# Mutating a minibinder against an anti-sigma-factor antagonist

The target is an anti-sigma-factor antagonist from Geodermatophilus, or possibly one domain of that protein. Its binding site combines an exposed strand edge with the face of a neighbouring helix.

Target sequence: MPVLSWDAAGPRHGGPQSFQVRIDLVGCRVDLAGHLDRRTVHLLHDAISTLLLTDGDTWVVDASHVTACDPAGIRGLGTAYRRALRHDRRLGLTGAPPFLHQELIRLRLDHHLLDGDRAATVPDPLSV

Starting minibinder, 63 residues: QIVWRNPDVFIEIRAPPSERDAAFRLARKFFSRVLEGRSEEERRRLVLHASIDPDGILTIRIQ

Predicted structure:
């Protein structure tokens, strides 16, 4: 006799972590929230593809609400940056939380993605 | 204990008048991706809402 009925509690407790995307074609920016990982990185790429339809040459990805990012997510950010460059656009990453900022530094991607001075000047939210 | 509500994908697209067709095409693509693997009841609960503000900016939300 099974002691636990997983289906009685499963869907609500094990629901997927929301990955939310806000695409602002007016400001040429994409806001990300939740887990940026192998399952969700394609949504980032779709958003970036839409920015290519605009005339803006400065793109911003706001990661201030990203709560987790795996190696596929990190590679996805690098891919988005390089894709912007291929099309004569500049992409900067803003609001990266400390864990993501540290990973970008460790992988030597910070000079490319966090060099927002060339793309846009943004407030530094955590500098003290 | 669950702190968050049931899983919904929140997608918001803002577009100027010149990019409205592109915004709707993107919304349809995201709506399709959100519908993959969901039951018919879950599909019926998904809502796409579109509105235009006085400046002509289109906002599309999927929740």
């Amino acid at each position: 006799m099974p002691v636990l009925s997983w289906d009685a509690a499963g869907p609500r407790h094990g629901g997927p972590q929301s990955f939310q995307v806000r695409i602002d074609l007016v400001g040429c920016r994409v806001d990300l929230a939740g887990h940026l990982d192998r399952r969700t990185v394609h949504l980032l790429h779709d958003a970036i593809s839409t920015l290519l339809l605009t005339d803006g040459d400065t793109w911003v990805v706001d990661a201030s609400h990203v709560t987790a990012c795996d190696p596929a997510g990190i590679r996805g950010l690098g891919t988005a940056y390089r894709r912007a460059l291929r099309h004569d656009r500049r992409l900067g990453l803003t609001g990266a939380p400390p864990f993501l900022h540290q990973e970008l530094i460790r992988l030597r991607l910070d000079h490319h993605l966090l060099d927002g001075d060339r793309a846009a000047t943004v407030p530094d939210p955590l500098s003290v | 204990q669950i702190v968050w509500r049931n899983p919904d994908v929140f997608i918001e697209i803002r577009a100027p008048p010149s990019e409205r067709d592109a915004a709707f095409r993107l919304a349809r693509k995201f709506f399709s991706r959100v519908l993959e693997g969901r039951s018919e009841e879950e599909r019926r609960r998904l809502v796409l809402h579109a509105s235009i503000d006085p400046d002509g900016i289109l906002t599309i939300r999927i929740q």

All structures and binding outcomes described here were computed, and none was measured.

In the starting model, the binder's first strand paired with the target's strand through backbone hydrogen bonds to Val21, Ile23 and Leu25. The binder's first helix lay against target His42, Leu43, Asp46 and Thr50. Each mutant was made from, and compared with, the best design so far, called the reference.

## N6D, I11V and R14S

Together, N6D, I11V and R14S gave a poorer predicted binder. Binder Asn6 had no steady target contact, and Ile11 only grazed target Val21. Binder Arg14 had formed a salt bridge with target Asp24, despite lying near the like-charged Arg22. Serine cannot supply that bridge, which may explain the loss, but the mutant could not be placed reliably on the target and the three mutations were not separated.

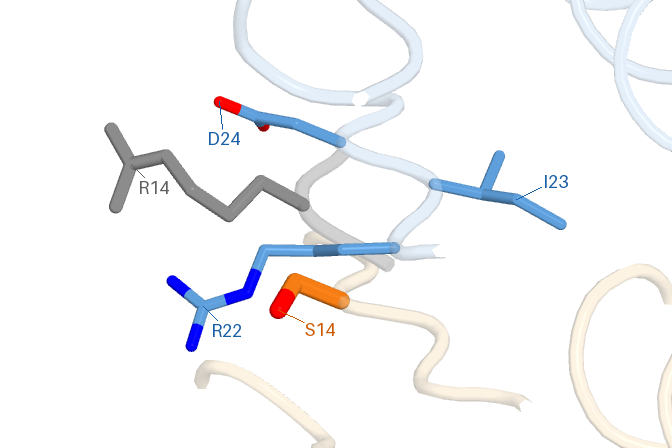
R14S near target Arg22, Ile23 and Asp24, with the old side chain in gray, the new one in orange and target residues in blue. Only one of the repeated predictions is pictured each time, with dashes for its possible hydrogen bonds; the description keeps to bonds found in a majority of the models.

## I11G and E12S

The predicted effect of I11G with E12S was strongly negative, and no trustworthy binding arrangement emerged. In the binder's pairing strand, Ile11 had sat lightly against target Val21, while Glu12 had made a salt bridge with target Arg22. Serine removes the charge and glycine tends to loosen a strand, so either could have contributed.

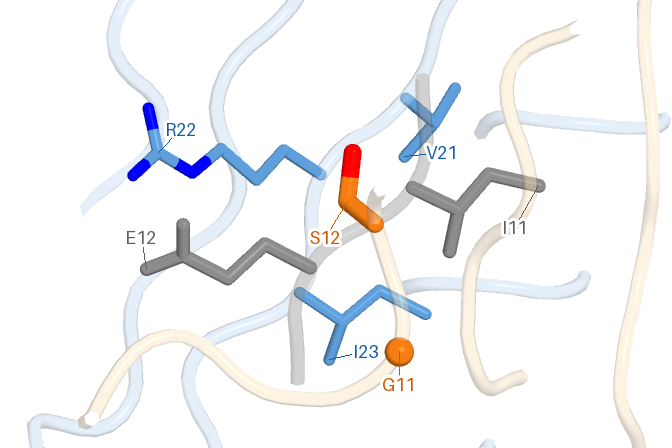
E12S and I11G with target Val21, Arg22 and Ile23.

## E12K

E12K alone made a much poorer predicted binder, whose position on the target was uncertain. Binder Glu12 had hydrogen-bonded through its backbone to target Val21 and Ile23, and had paired its charge with Arg22. Lysine can offer the same backbone bonds, so the likely problem was exchanging attraction to the arginine for repulsion.

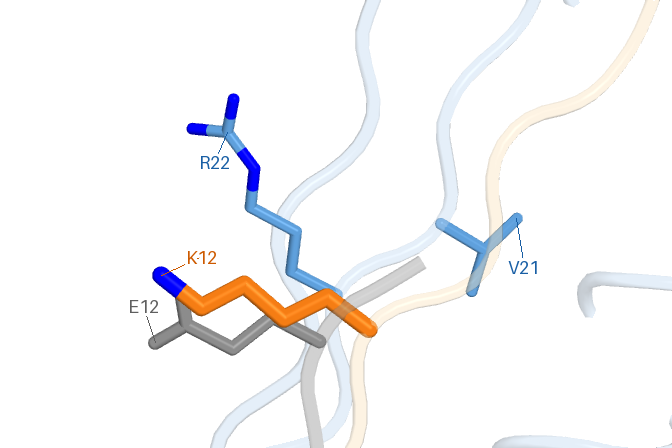
E12K beside target Val21 and Arg22.

## I57M

I57M had a large negative effect on predicted binding. Ile57, in the binder's third strand, had rested against target Val26, and the methionine mutant had no dependable docked structure. Both side chains are hydrophobic, but branched isoleucine is stiffer and favors strands, so it may have supported the binder's own sheet better.

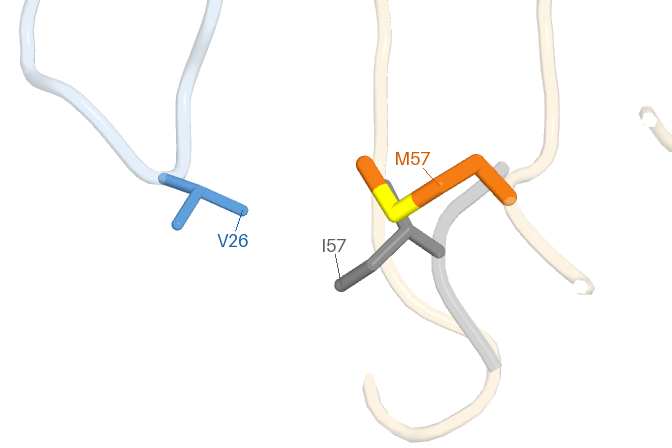
I57M next to target Val26.

## P16I

With P16I, the design became a far poorer predicted binder. Pro16, in the loop after the binder's pairing strand, had leaned on target Leu25 and Val26. A side chain that branches close to the backbone may suit this turn badly, although the modelled complex was too uncertain to show it.

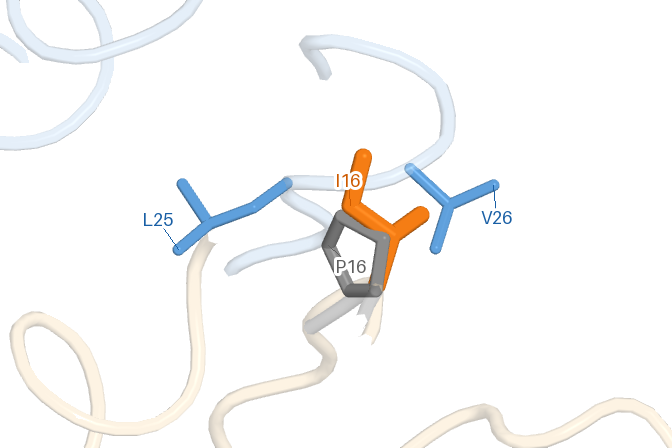
P16I near target Leu25 and Val26, with the mutant laid onto the earlier design's pose.

## I11F and I57M

Combining I11F with I57M had a negative predicted effect and left the binding mode unresolved. The binder gained an aromatic ring where Ile11 had brushed target Val21, and lost the isoleucine that met target Val26. Since I57M had been harmful alone, the phenylalanine could not be blamed.

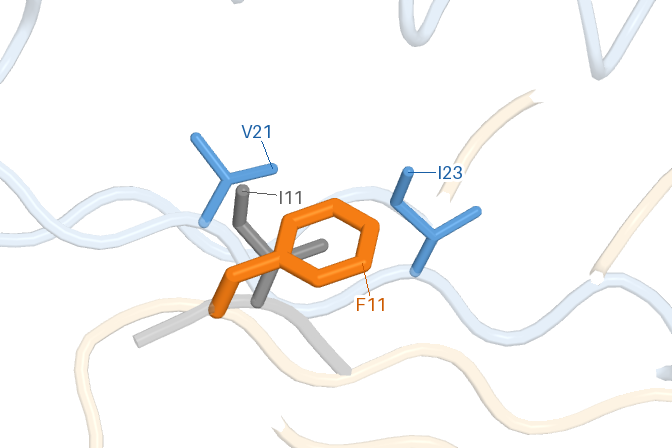
I11F with target Val21 and Ile23.

## L26F

The L26F mutant was a poorer predicted binder. From the binder's helix, Leu26 had nestled among target Ile23, Asp46 and Thr50, spanning the target's strand and helix. A broad, rigid ring may fit that space less well than leucine, though no credible complex was available to confirm crowding.

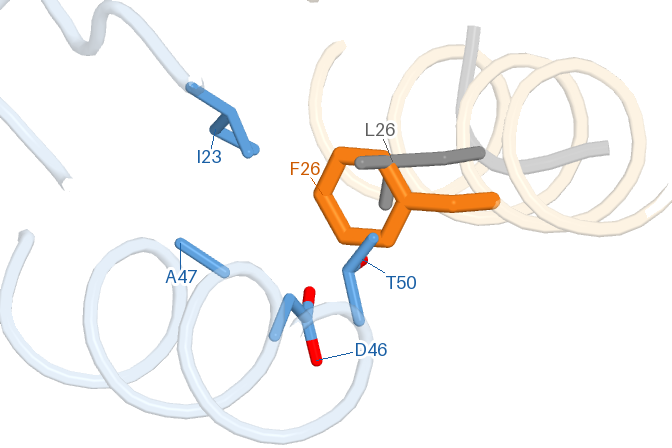
L26F among target Ile23, Asp46, Ala47 and Thr50.

## P7A and P16V

For P7A with P16V, the predicted effect was negative, and the binder's placement was unclear. Binder Pro7 had no lasting target contact, whereas Pro16 had touched target Leu25 and Val26. Valine branches like the isoleucine tried at position 16 and may have shared its drawback. Losing Pro7 could also have loosened its loop.

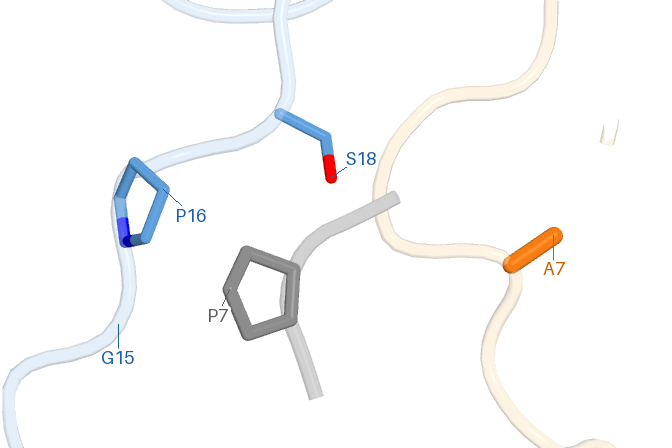
P7A near target Gly15, Pro16 and Ser18, with the mutant laid onto the earlier design's pose.

## N6Q and L26Y

N6Q and L26Y yielded a poorer predicted binder without a reliable docking position. Binder Asn6 had made no consistent contact, so suspicion fell on replacing Leu26, which had met target Ile23, Asp46 and Thr50. The result echoed L26F and suggested that aromatic bulk was unwelcome there, though tyrosine was not tested alone.

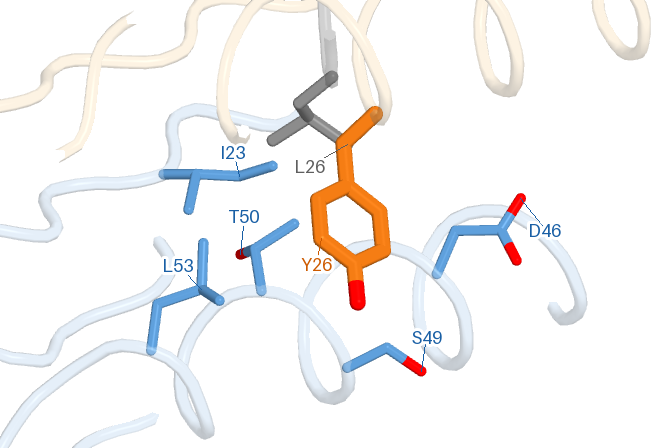
L26Y with target Ile23, Asp46, Ser49, Thr50 and Leu53.

## A22L and K29R

The predicted effect of A22L with K29R was positive, and this mutant became the reference. In the binder's helix, Ala22 had scarcely reached target Leu53, whereas the longer leucine settled against both Thr50 and Leu53. Binder Arg29 kept the salt bridge that lysine had made with target Asp46.

The binder also shifted, bringing its Phe10 against target Trp6 and easing the like-charge encounter between its Arg14 and target Arg22. Better hydrophobic coverage by leucine was a plausible cause of the gain, but arginine may have shared the credit.

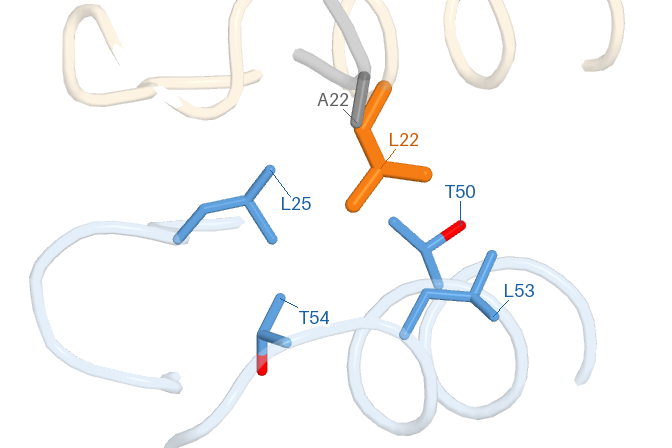
A22L with target Leu25, Thr50, Leu53 and Thr54.

## A15P

A15P produced a much poorer predicted binder. Ala15, ending the binder's pairing strand, had sat against target Leu25, but proline only skimmed Leu25 and Val26. The binder moved, and its Pro16 and Ile57 both lost target Val26, while Phe10 lost target Trp6. New contacts from binder Val9 to target Leu43 and from Arg14 to Val26 apparently did not compensate. Proline's constrained backbone probably distorted the end of the strand.

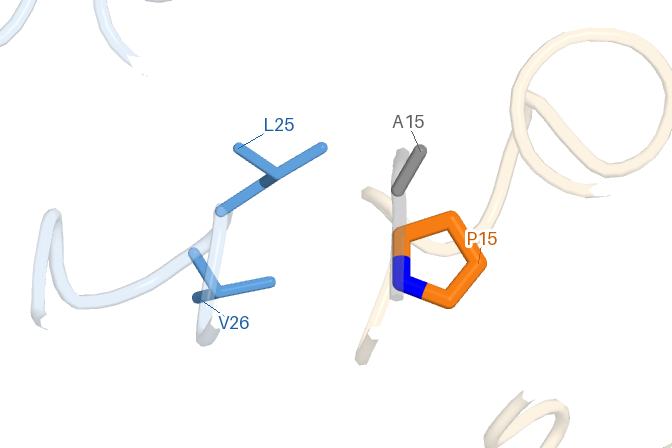
A15P beside target Leu25 and Val26.

## A15I, P16Y and R33Y

A15I, P16Y and R33Y together had a negative predicted effect. Binder Ile15 still met target Leu25, but Tyr16 kept only Val26 of proline's partners. Binder Arg33 had lain along target His42, Leu43 and Asp46, forming a salt bridge with the aspartate, whereas tyrosine touched only Leu43.

As the binder shifted, its Trp4 reached target Arg22, Asp31 and Ala33, while its Phe10 left Trp6 and its Phe30 left Asp46. The missing salt bridge was a reasonable suspect, though not an isolated one.

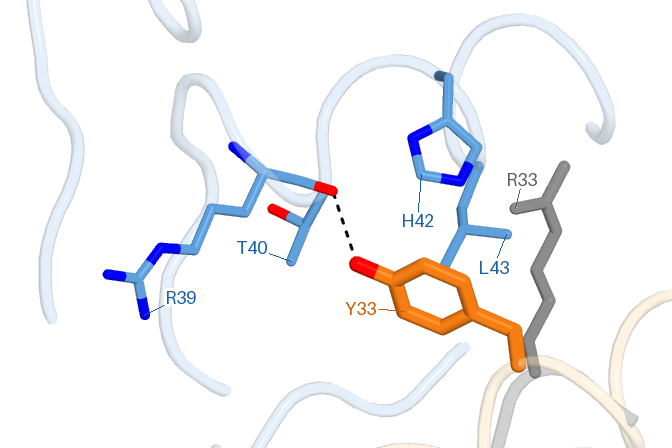
R33Y with target Arg39, Thr40, His42 and Leu43, with the old binder laid onto the new pose.

## I11V

On its own, I11V gave a better predicted binder and was carried into the reference. Binder Ile11 had made only glancing contact with target Val21, yet the smaller valine fitted against it. In the shifted complex, binder Val9 gained a hydrogen bond involving backbone with target Gln20, and Trp4 reached target Ala33 and His65. Binder Phe10 lost its side-chain contacts with Trp6 and Gln20.

Valine retains isoleucine's preference for strands, and trimming one carbon may have let the chains sit more comfortably. The same mutation had appeared in a losing mutant with N6D and R14S, so a poor combination can conceal a useful change.

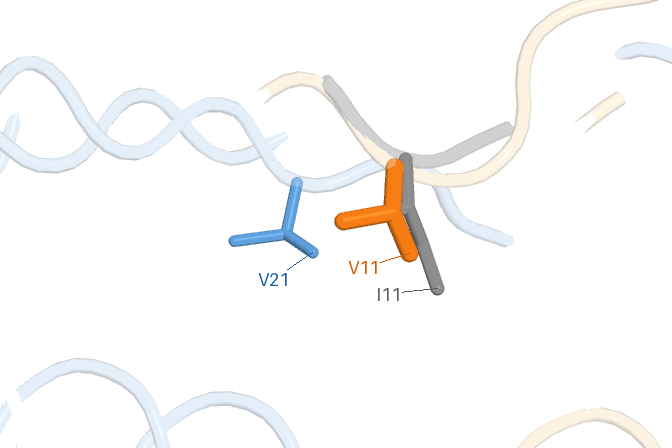
I11V next to target Val21.

## E12Q, L22I and I57E

The mutant carrying E12Q, L22I and I57E was a far poorer predicted binder, with no convincing bound structure. Glutamine removed the charge that binder Glu12 had offered target Arg22. Isoleucine, less suited to helices, replaced the leucine touching target Leu53, and glutamate put a charge where binder Ile57 had met the hydrophobic target Val26. Any of these could have hurt.

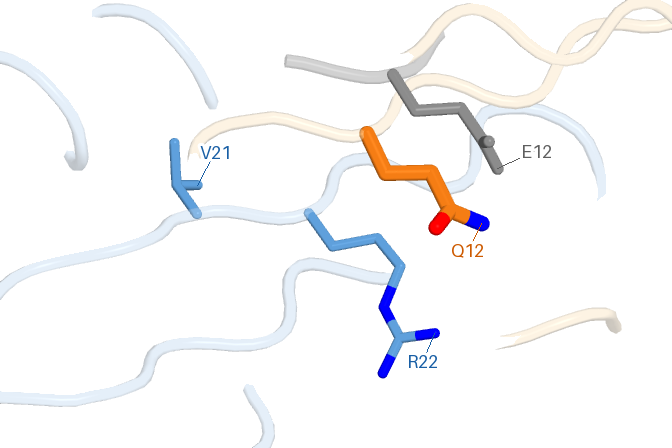
E12Q beside target Val21 and Arg22.

## E19Q

E19Q had a negative predicted effect. Glu19, in a binder loop, had been at the fringe of target Leu25, and glutamine only brushed Leu25 and Thr54. The binder repositioned, with its Arg5 and Pro7 reaching target Arg39 and its Asp8 pairing with target Gln17. Meanwhile, the Trp4 contacts and the Val9 hydrogen bond gained with I11V disappeared. The faint contacts at position 19 did not explain the outcome.

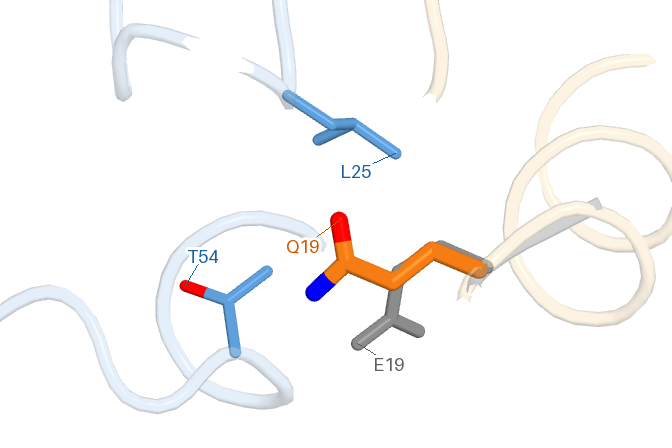
E19Q near target Leu25 and Thr54, with the old binder laid onto the new pose.

## V9I and F30L

V9I with F30L made a better predicted binder, which became the reference. Binder Val9 had hydrogen-bonded to target Gln20, whereas isoleucine instead rested on target Leu43. Binder Leu30 kept phenylalanine's contacts with target Leu43 and Asp46 but gave up Ile23. One side chain grew and the other shrank around the same target leucine, perhaps improving the fit jointly.

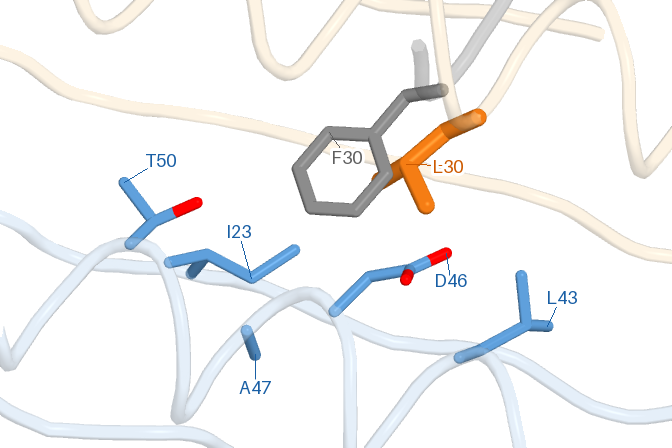
F30L with target Ile23, Leu43, Asp46, Ala47 and Thr50.

## N6L and F10P

For N6L with F10P, the predicted effect was severely negative. Binder Leu6 just grazed target Gln20, where asparagine had made no steady contact. Binder Phe10 had touched target His13 and Gln20 and formed backbone hydrogen bonds with Phe19 and Val21. Proline kept only the Val21 bond, and the binder shifted. Because proline has no backbone NH to donate, interrupted strand pairing was the likeliest cause.

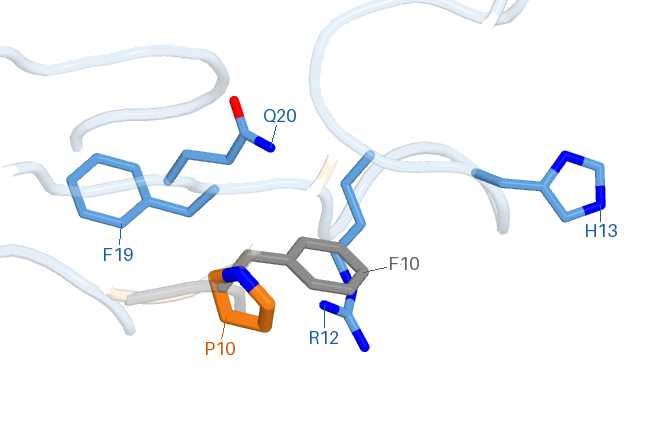
F10P with target Arg12, His13, Phe19 and Gln20.

## F10Q, P16R and E19Q

F10Q, P16R and E19Q had a positive predicted effect, and all three were kept. Binder Gln10 lost target His13 but retained Gln20 and the backbone bonds to Phe19 and Val21, suggesting that pairing mattered more than the aromatic ring. Binder Arg16 gave up proline's contact with target Leu25, stayed against Val26 and hydrogen-bonded to its backbone. Binder Gln19 traded glutamate's contact with target Thr54 for contact with Leu25 and a hydrogen bond to its backbone.

Elsewhere, binder Arg33 left target Leu43, Ile57 left Val26, and Arg14 was relieved of a renewed closeness to Arg22. The new hydrogen bonds may have anchored the loop, but no mutation could be credited individually. E19Q had been unfavorable alone in an earlier reference, so its value may depend on its neighbours.

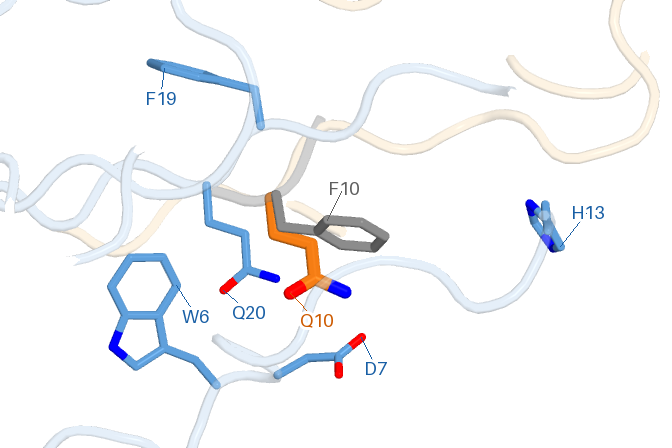
F10Q with target Trp6, Asp7, His13, Phe19 and Gln20.

## The resulting design

That mutant was the best overall, a far better predicted binder than the starting design, with a confidently modelled interface. It carried V9I, F10Q, I11V, P16R, E19Q, A22L, K29R and F30L.

Final sequence: QIVWRNPDIQVEIRARPSQRDLAFRLARRLFSRVLEGRSEEERRRLVLHASIDPDGILTIRIQ

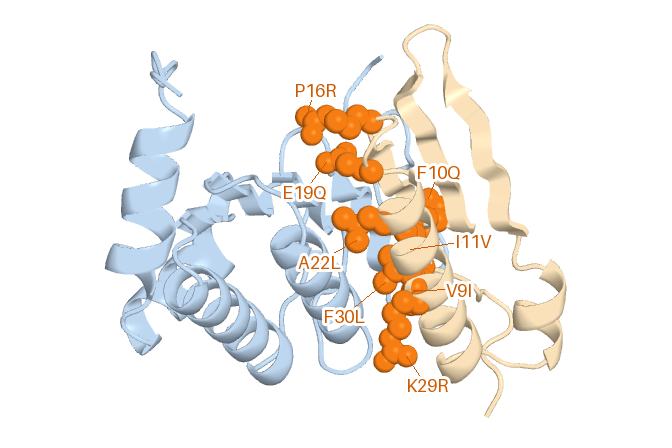
The whole final complex, with the target in pale blue, the binder in pale orange and side chains that differ from the start as orange spheres.

## What this target wants from a binder

The predictions favored an unbroken binder strand pairing with target Phe19, Val21, Ile23 and Leu25. Along it, they favored compact Val11 against target Val21, acidic Glu12 opposite Arg22 and basic Arg14 opposite Asp24. In the following loop, the best model used the long hydrogen-bond donors Arg16 and Gln19 to reach the backbone of target Val26 and Leu25, a benefit seen only in combination with Gln10.

Against the target's helix, the predictions favored aliphatic side chains, with binder Leu22 and Leu26 around Thr50, Leu22 also covering Leu53, and Ile9 and Leu30 meeting Leu43. Positive charges at binder positions 29 and 33 complemented target Asp46.

The computed results argued against proline at binder positions 10 and 15, loss or reversal of the charge at 12, isoleucine or valine at 16, and aromatic rings at 26. They also favored keeping Ile57, even though it no longer touched the target in the best model.